An antibody Fv against an exosome protein from Caldiarchaeum subterraneum

The binder covers a surface made mostly of beta strands, with adjoining loops, on an exosome protein from Caldiarchaeum subterraneum, or possibly one domain of it. Hydrophobic and aromatic side chains lie there beside charged ones. All structures and effects described here come from a computed model: they are plausible predictions, unverified by measurement.

Target sequence: MLKLVKLTCRTHVYSTENIEKVKKAVKNILGENILPSSKTSLTGHFGDNITVLEYVGENPDQVGEIFKRVVARVGMSVVGVEERGGGGGKLHIRLDKQKAYLGEVAAEDIDPIKLEFTYVGDWREALKWQSIT

Starting binder: VH: DVQLQESGPSLVKPSQTLSLTCSVTGDRIKDEIWSWIRKFPGNRLEYMGYVLNSRHFFYNPSLKSRISITRDTSKNQYYLDLNSVTTEDTATYYCANLGLGYWGQGTLVTVSA VL: DIVLTQSPATLSVTPGNSVSLSCRASQSIRDHLHWYQQKSHESPRLLIKFTSQSLSGIPSRFSGSGSGTDFTLSINSVETEDFGMYFCQQSRDTPFTFGGGTKLEIK

A model of the two together, with the target as the first chain:
């Protein structure tokens, strides 16, 4: 039986971006009840800043709802599966940061909002949640 | 699980370039910050730098521009080059993603004639 | 560079007792302080990030506290598997820096 038990969401804010808009993009994916857990700023070689935003969800009901909603929009074909022995693992999804700001959930590899779900059980049960159209 | 593995020579002669590879499995290296750290004899840890991409990286000034950190996303690897090494560069070298807490096993590199 | 000073350098403890390890920063690093454990011939293991945030798989007997310049790692009821080196690390400014370590050993 598949159960999502933890979510870590990470994304970058480049010096040319508005951090409040990036936070809004994440909020559109995660909902209002998962708050930033950390913010790390790095100064690069050319003096530019990169901010790493991290959000952590540990309520399985909330985490499960987020996962189901995302998979319904992007499908399981874009989900990276990291299985470990003992009936669990991690599921990785990369989402379009710009489209998330506009309210759309779409897969994207470049400058993504990265979602990592910790699960127990059989990840293949998630196939039932993707949209059948 | 994400796993990091350092590879490269265990012995390098002074004045040569030390070149190491970090192979990453279980996740893609694209759009993450990847670091090199070294541990000297006597348990002193030094942060060497990071790479995100060609425009966003950092090298510790203590290395006096001897360092280059690069990546190859098609191989899911990133690299350390340390030029003009001396015996003071003898250390255990680690690749890591510090924000996520992933570390390689470490590789001891000895610089001696 | 931000200097992290760890004390004591060595801490001897009987299993079952509790201990506290100190890390002091040369300037404010807000909550950007992380704790690592390193046992012989192993890589560092992240125990606590951002002063007090626990990681999955880390025993609950490990906890962190502090802010600004003064930080503490607490180990409640030390177990034999806890002996080894402990390092703090700051991520407030580049270059990131590490403390000199505290060796936790059996009394």
């Amino acid at each position: 039986m598949l159960k999502l038990v933890k979510l870590t969401c990470r994304t970058h804010v480049y010096s040319t971006e508005n951090i409040e808009k990036v936070k809004k993009a994440v909020k559109n994916i995660l909902g209002e009840n998962i708050l930033p857990s950390s913010k790390t700023s790095l100064t690069g070689h050319f003096g530019d800043n990169i901010t790493v935003l991290e959000y952590v969800g540990e309520n399985p009901d909330q985490v499960g709802e987020i996962f189901k909603r995302v998979v319904a929009r992007v499908g399981m074909s874009v989900v990276g599966v990291e299985e470990r022995g003992g009936g669990g693992g991690k599921l990785h999804i990369r989402l379009d940061k710009q489209k998330a700001y506009l309210g759309e959930v779409a897969a994207e590899d470049i400058d993504p909002i990265k979602l990592e779900f910790t699960y127990v059980g059989d990840w293949r049960e998630a196939l039932k949640w993707q949209s059948i159209t | 699980d994400v796993q990091l593995q350092e590879s490269g020579p265990s012995l390098v002669k002074p004045s040569q370039t030390l070149s190491l590879t970090c192979s990453v499995t279980g996740d893609r290296i694209k759009d993450e910050i990847w670091s090199w750290i070294r541990k000297f004899p006597g348990n002193r840890l030094e942060y060497m730098g990071y790479v995100l991409n060609s425009r966003h990286f950092f090298y510790n000034p203590s290395l006096k521009s001897r360092i280059s950190i690069t990546r190859d996303t098609s191989k899911n690897q990133y690299y350390l080059d340390l030029n003009s090494v001396t015996t003071e560069d003898t250390a255990t070298y680690y690749c890591a993603n510090l924000g996520l807490g992933y570390w390689g096993q470490g590789t001891l590199v000895t610089v001696s004639a | 560079d931000i200097v992290l000073t760890q004390s004591p350098a060595t801490l001897s403890v009987t299993p079952g007792n509790s201990v506290s390890l100190s890390c002091r920063a040369s300037q404010s690093i807000r909550d950007h302080l992380h704790w690592y454990q390193q046992k012989s011939h192993e890589s560092p293991r992240l125990l606590i990030k951002f002063t007090s945030q626990s990681l999955s798989g880390i025993p609950s007997r490990f906890s962190g506290s502090g802010s600004g310049t003064d930080f503490t790692l607490s180990i409640n009821s030390v177990e034999t598997e806890d002996f080894g080196m402990y390092f703090c690390q700051q991520s407030r400014d580049t270059p990131f820096t590490f403390g000199g370590g505290t060796k936790l050993e059996i009394k």

Binder residues carry the prefix H: or L: for the heavy or light chain, and residues without a prefix are the target's. Numbering runs sequentially along each chain and follows no antibody scheme. Each trial alters the current lead, initially the starting binder, and is compared with it.

1. H:Tyr50 in CDR-H2 packs against Leu42, and L:Thr94 in CDR-L3 hydrogen-bonds to the backbone of Thr43. Do H:Tyr50Arg and L:Thr94Leu reduce the binder's affinity for the target? Yes, they are predicted to reduce it greatly, and both are dropped. The model cannot place this variant reliably. Arginine brings charge to a hydrophobic contact and leucine lacks threonine's hydroxyl, so either could be responsible.

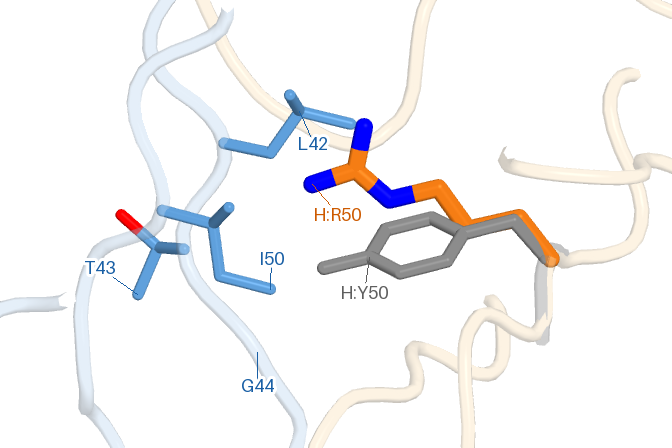
H:Tyr50Arg near Leu42, Thr43 and Ile50, with the old side chain gray, the new one orange and target residues blue, as in every close-up. Each close-up shows one of several predicted models, with close polar atoms joined by dashes; only those that persist from model to model count as bonds in the text.

2. H:Ile33 in CDR-H1 also rests on Leu42. What happens to binding when the binder carries H:Ile33Val? Binding probably deteriorates, so isoleucine stays. No dependable pose emerges. Valine is similarly hydrophobic but one carbon smaller, which suggests that this contact needs isoleucine's reach.

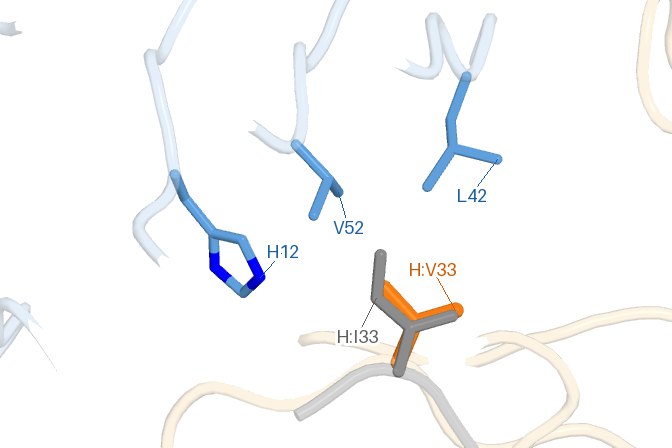
H:Ile33Val with His12, Leu42 and Val52.

3. H:Lys30 in CDR-H1 hydrogen-bonds through its backbone to Arg94. What does H:Lys30Glu do to binding? It is predicted to weaken binding and is discarded. The variant's position is uncertain. Glutamate could offer the same backbone bond, so the likelier problem is a negative charge near Asp109.

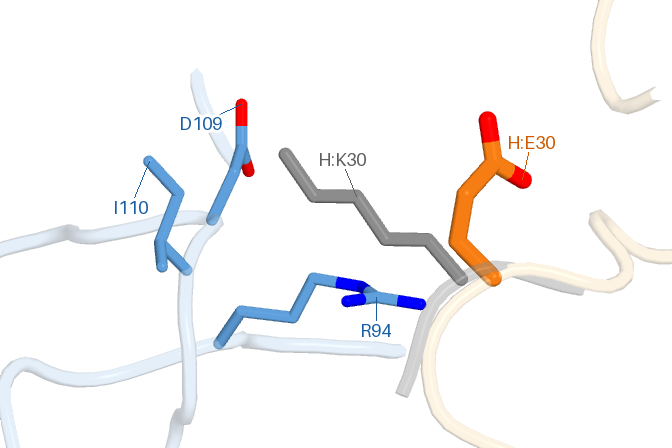
H:Lys30Glu with Arg94, Asp109 and Ile110.

4. H:Glu32 in CDR-H1 forms salt bridges with Arg10 and Lys114, while L:Phe50 in CDR-L2 lies against Ser38. Are H:Glu32Pro and L:Phe50Leu likely to make the binder stickier toward the target? No, likely far less sticky, and the lead stands. No clear binding arrangement is found. Proline removes an acid from a basic patch and constrains the loop, a plausible cause, though losing the aromatic ring may contribute.

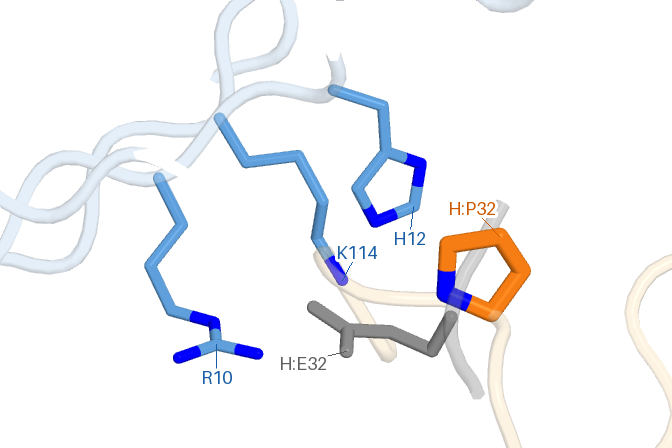
H:Glu32Pro with Arg10, His12 and Lys114.

5. H:Asp31 in CDR-H1 makes a salt bridge with Arg94, hydrogen-bonds to the Asp111 backbone and touches Pro112. H:Leu52 in CDR-H2 packs on His12 and Tyr14. After H:Asp31Ala and H:Leu52Val, how well does this binder bind? Probably much less well than before, so neither is kept. The model settles on no trustworthy pose. Alanine cannot make the polar bonds and valine may fall short of the rings, but these effects cannot be separated.

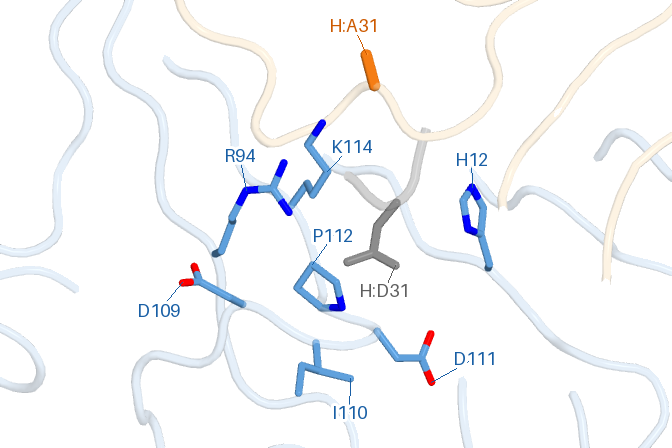
H:Asp31Ala with Arg94, Asp111, Pro112 and Lys114.

6. H:Asp31 still pairs with Arg94, and H:Ser54 in CDR-H2 only grazes Phe46. Do H:Asp31Leu and H:Ser54Met reduce affinity? Yes, the predicted reduction is large, and both are set aside. The placement is unreliable. Both a small and a bulky nonpolar replacement for H:Asp31 now accompany a steep fall, suggesting that its charge matters, although neither comes alone.

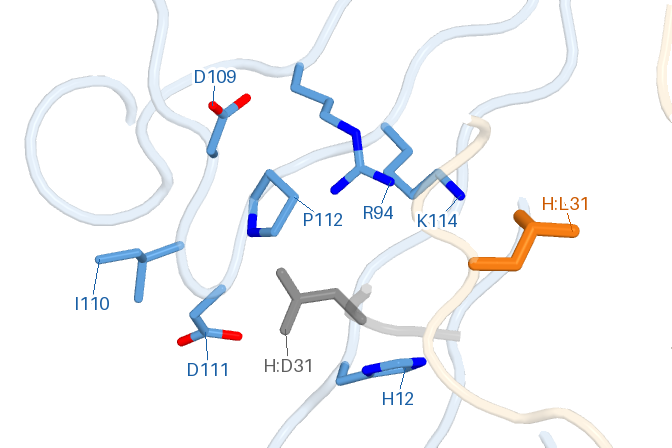
H:Asp31Leu with Arg94, Asp111, Pro112 and Lys114.

7. H:Gly26 in CDR-H1 brushes Glu82 and His92. H:Phe57 in CDR-H2 packs against His45 and Phe46, with a backbone-to-backbone hydrogen bond to His45, and L:Phe96 in CDR-L3 sits on Leu42. What happens to binding with H:Gly26Ser, H:Phe57Val and L:Phe96Leu? It probably deteriorates, and the lead is unchanged. The variant cannot be positioned with confidence. Smaller side chains may cover less hydrophobic surface than the rings do, and serine may restrict the loop.

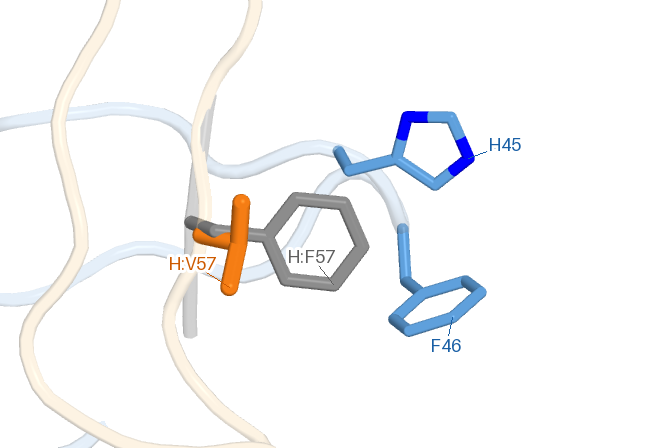
H:Phe57Val with His45 and Phe46.

8. H:Lys30 has its backbone bond to Arg94, and H:Asn53 in CDR-H2 makes marginal contact with Tyr14. What do H:Lys30Arg and H:Asn53Ile do to binding? They are expected to weaken it and are not retained. There is no reliable pose to inspect. Arginine preserves the charge, so the branched, nonpolar isoleucine is the more natural suspect, but this trial cannot decide.

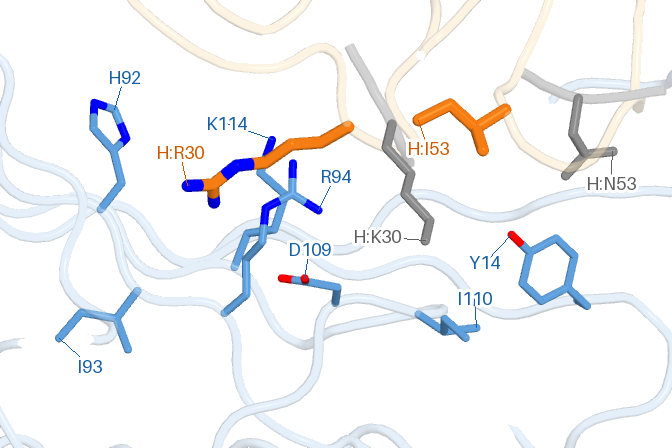
H:Lys30Arg and H:Asn53Ile with Tyr14, Arg94 and Asp109.

9. H:Asn53 still just reaches Tyr14. Is H:Asn53Asp likely to make the binder stickier? Yes, likely stickier, and this variant becomes the current lead. The aspartate makes no lasting target contact. Elsewhere H:Tyr50 gains packing on Ile50, while hydrogen bonds from H:Val2 to Glu82 and from H:His56 to Asp48 disappear. These contacts do not readily explain the gain, which may reflect an indirect effect on loop shape.

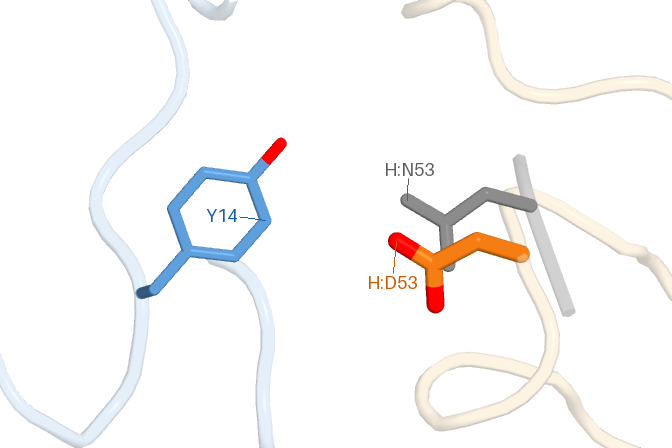
H:Asn53Asp with Tyr14.

10. H:Ile29 in CDR-H1 has no persistent target contact, whereas H:Phe57 lies against His45 and Phe46. After H:Ile29Val and H:Phe57Leu, how well does the binder bind? Probably far less well, so both are dropped. The model gives no convincing complex. Together with trial 7, this hints that the His45 and Phe46 loop prefers an aromatic partner, though both trials include other changes.

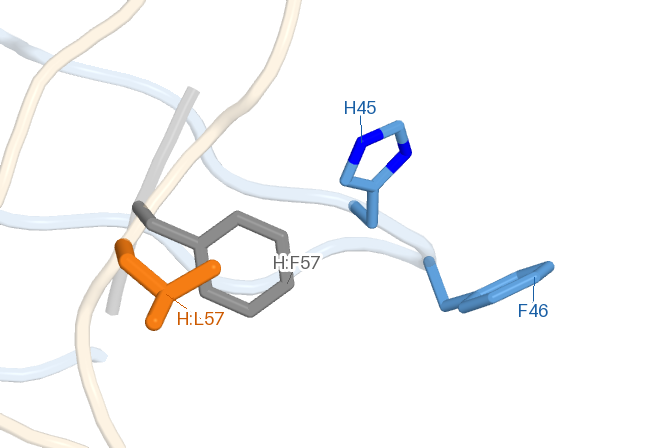
H:Phe57Leu with His45 and Phe46.

11. H:Arg28 in CDR-H1 forms a salt bridge with Asp109, close to the like-charged Arg94. H:Tyr50 packs on Leu42 and Ile50, and the framework residue L:Lys49 pairs with Glu54. Do H:Arg28Leu, H:Tyr50Glu and L:Lys49Arg reduce affinity? Yes, sharply in the prediction, and none is kept. The pose is again uncertain. As in trial 1, a charge replaces tyrosine beside hydrophobic residues, which may be costly whatever its sign. Losing the Asp109 salt bridge could also matter.

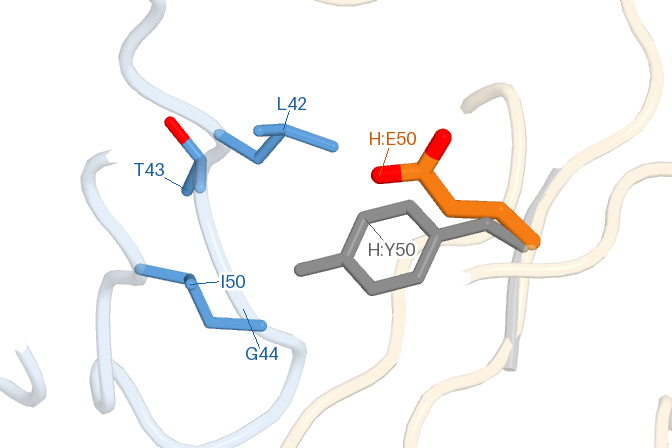
H:Tyr50Glu with Leu42, Thr43 and Ile50.

12. Neither H:Ile29 nor H:Leu98, in CDR-H3, touches the target steadily, and L:Arg92 in CDR-L3 skims Ser41. What happens to binding with H:Ile29Val, H:Leu98Val and L:Arg92Gln? It probably improves, and all three enter the current lead.

H:Val98 packs on Leu42, while the other new residues make no steady contact. Salt bridges appear from H:Asp1 to Lys90 and from H:Asp27 to Lys114, and H:Arg28 packs on Arg94. H:Asp31 loses Asp111 and Pro112, and H:Tyr50 loses Ile50. Valine may fit Leu42 better, but the credit is shared. The tolerance of H:Ile29Val here points toward H:Phe57Leu as the problem in trial 10.

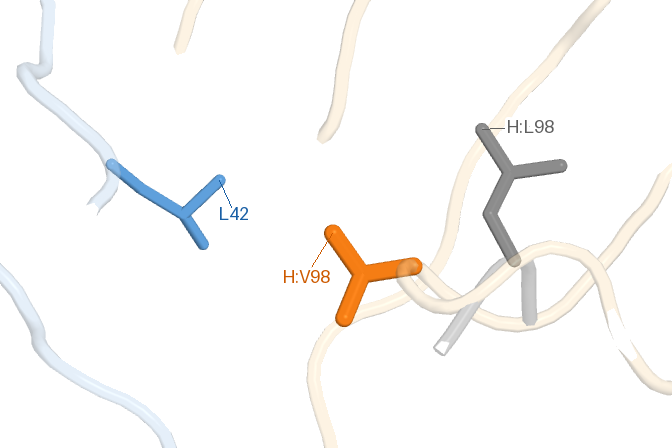
H:Leu98Val with Leu42.

13. H:Val98 now rests on Leu42, and L:Phe50 on Ser38. What do H:Val98Phe and L:Phe50Arg do to binding? They are predicted to weaken it, so the lead stays. The new phenylalanine packs on Thr40, Leu42 and Val52, but the arginine only brushes Ser37, Ser38 and Lys39. H:Ile33 loses its packing on Leu42 and Ile50, and L:Gln53 its hydrogen bond to the Ser37 backbone. The larger ring may crowd out H:Ile33, and arginine may be a poor substitute for a flat ring near Lys39.

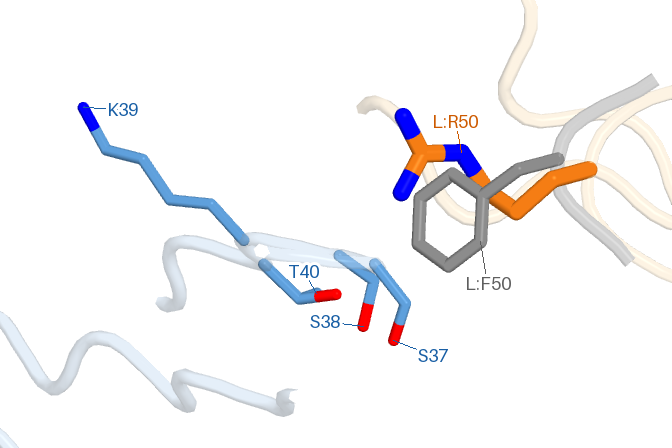
L:Phe50Arg with Ser37, Ser38, Lys39 and Thr40.

14. In the current lead, H:Leu52 packs against Tyr14. Is H:Leu52Ile likely to make the binder stickier? No, likely much less sticky, and leucine stays. Isoleucine packs on Ile50 instead of Tyr14. H:Asp31 gains packing on Arg94, but H:Ile33 loses Ile50 and H:Arg55 loses a salt bridge with Asp48. Since the isomers are equal in size, shape is the likely cause. Valine, tried in trial 5, also branches next to the backbone.

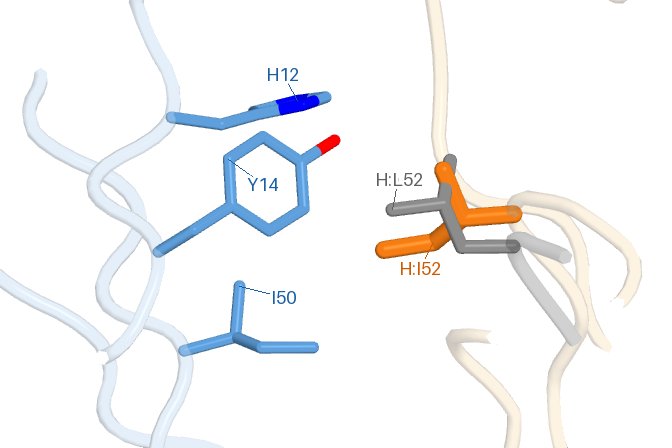
H:Leu52Ile with His12, Tyr14 and Ile50.

15. H:Lys30 now makes only slight contact with Asp109, and L:His32 in CDR-L1 hydrogen-bonds to the Lys39 backbone. After H:Lys30Arg and L:His32Asn, how well does the binder bind? Probably better than before, and both are carried forward. Arginine forms a salt bridge with Asp109, while asparagine merely grazes Lys39. The bridge may outweigh the lost hydrogen bond, which fits the result with glutamate in trial 3. H:Lys30Arg also appears in trial 8, with a different partner and lead, so its own effect is never isolated.

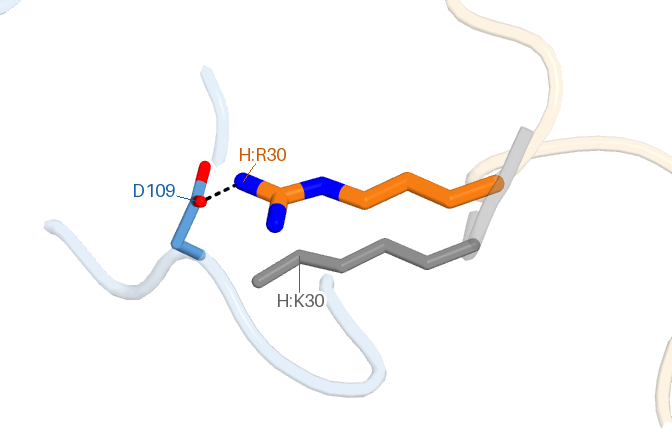
H:Lys30Arg with Asp109.

The best design overall comes from trial 15 and carries H:Ile29Val, H:Lys30Arg, H:Asn53Asp, H:Leu98Val, L:His32Asn and L:Arg92Gln. It is predicted to bind far better than the starting binder, with moderate confidence in the modelled interface.

Final binder: VH: DVQLQESGPSLVKPSQTLSLTCSVTGDRVRDEIWSWIRKFPGNRLEYMGYVLDSRHFFYNPSLKSRISITRDTSKNQYYLDLNSVTTEDTATYYCANVGLGYWGQGTLVTVSA VL: DIVLTQSPATLSVTPGNSVSLSCRASQSIRDNLHWYQQKSHESPRLLIKFTSQSLSGIPSRFSGSGSGTDFTLSINSVETEDFGMYFCQQSQDTPFTFGGGTKLEIK

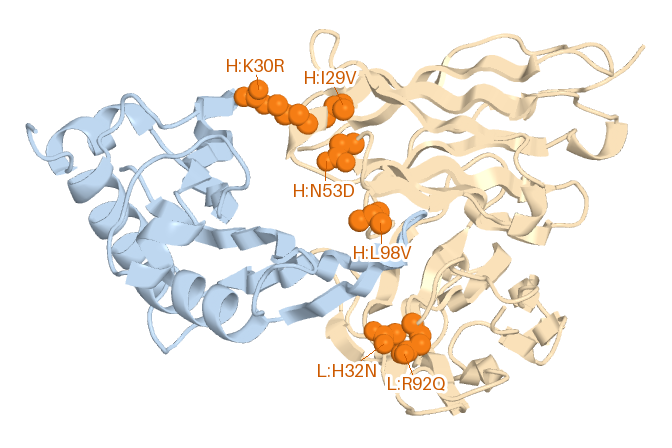
The whole final complex, with the target pale blue, the binder pale orange and side chains that differ from the start shown as orange spheres.

The predictions favor a closely fitted hydrophobic cluster around Leu42, supplied by H:Ile33, H:Tyr50, H:Val98 and L:Phe96. They also favor H:Leu52 against Tyr14, and aromatic rings at H:Phe57 for His45 and Phe46 and at L:Phe50 for Ser38. The basic patch of Arg10, Arg94 and Lys114 appears to want acids, namely H:Asp27, H:Asp31 and H:Glu32, while neighboring Asp109 suits H:Arg28 and H:Arg30. H:Asp53 is favored despite making no steady contact.

The clearest things to avoid, because each is tried alone, are shortening H:Ile33, replacing H:Leu52 with isoleucine and putting an acid at H:30. With less certainty, the predictions also disfavor charge at H:50, a bulky ring at H:98, removing the acids at H:31 and H:32, and trading the interface phenylalanines for smaller aliphatic side chains.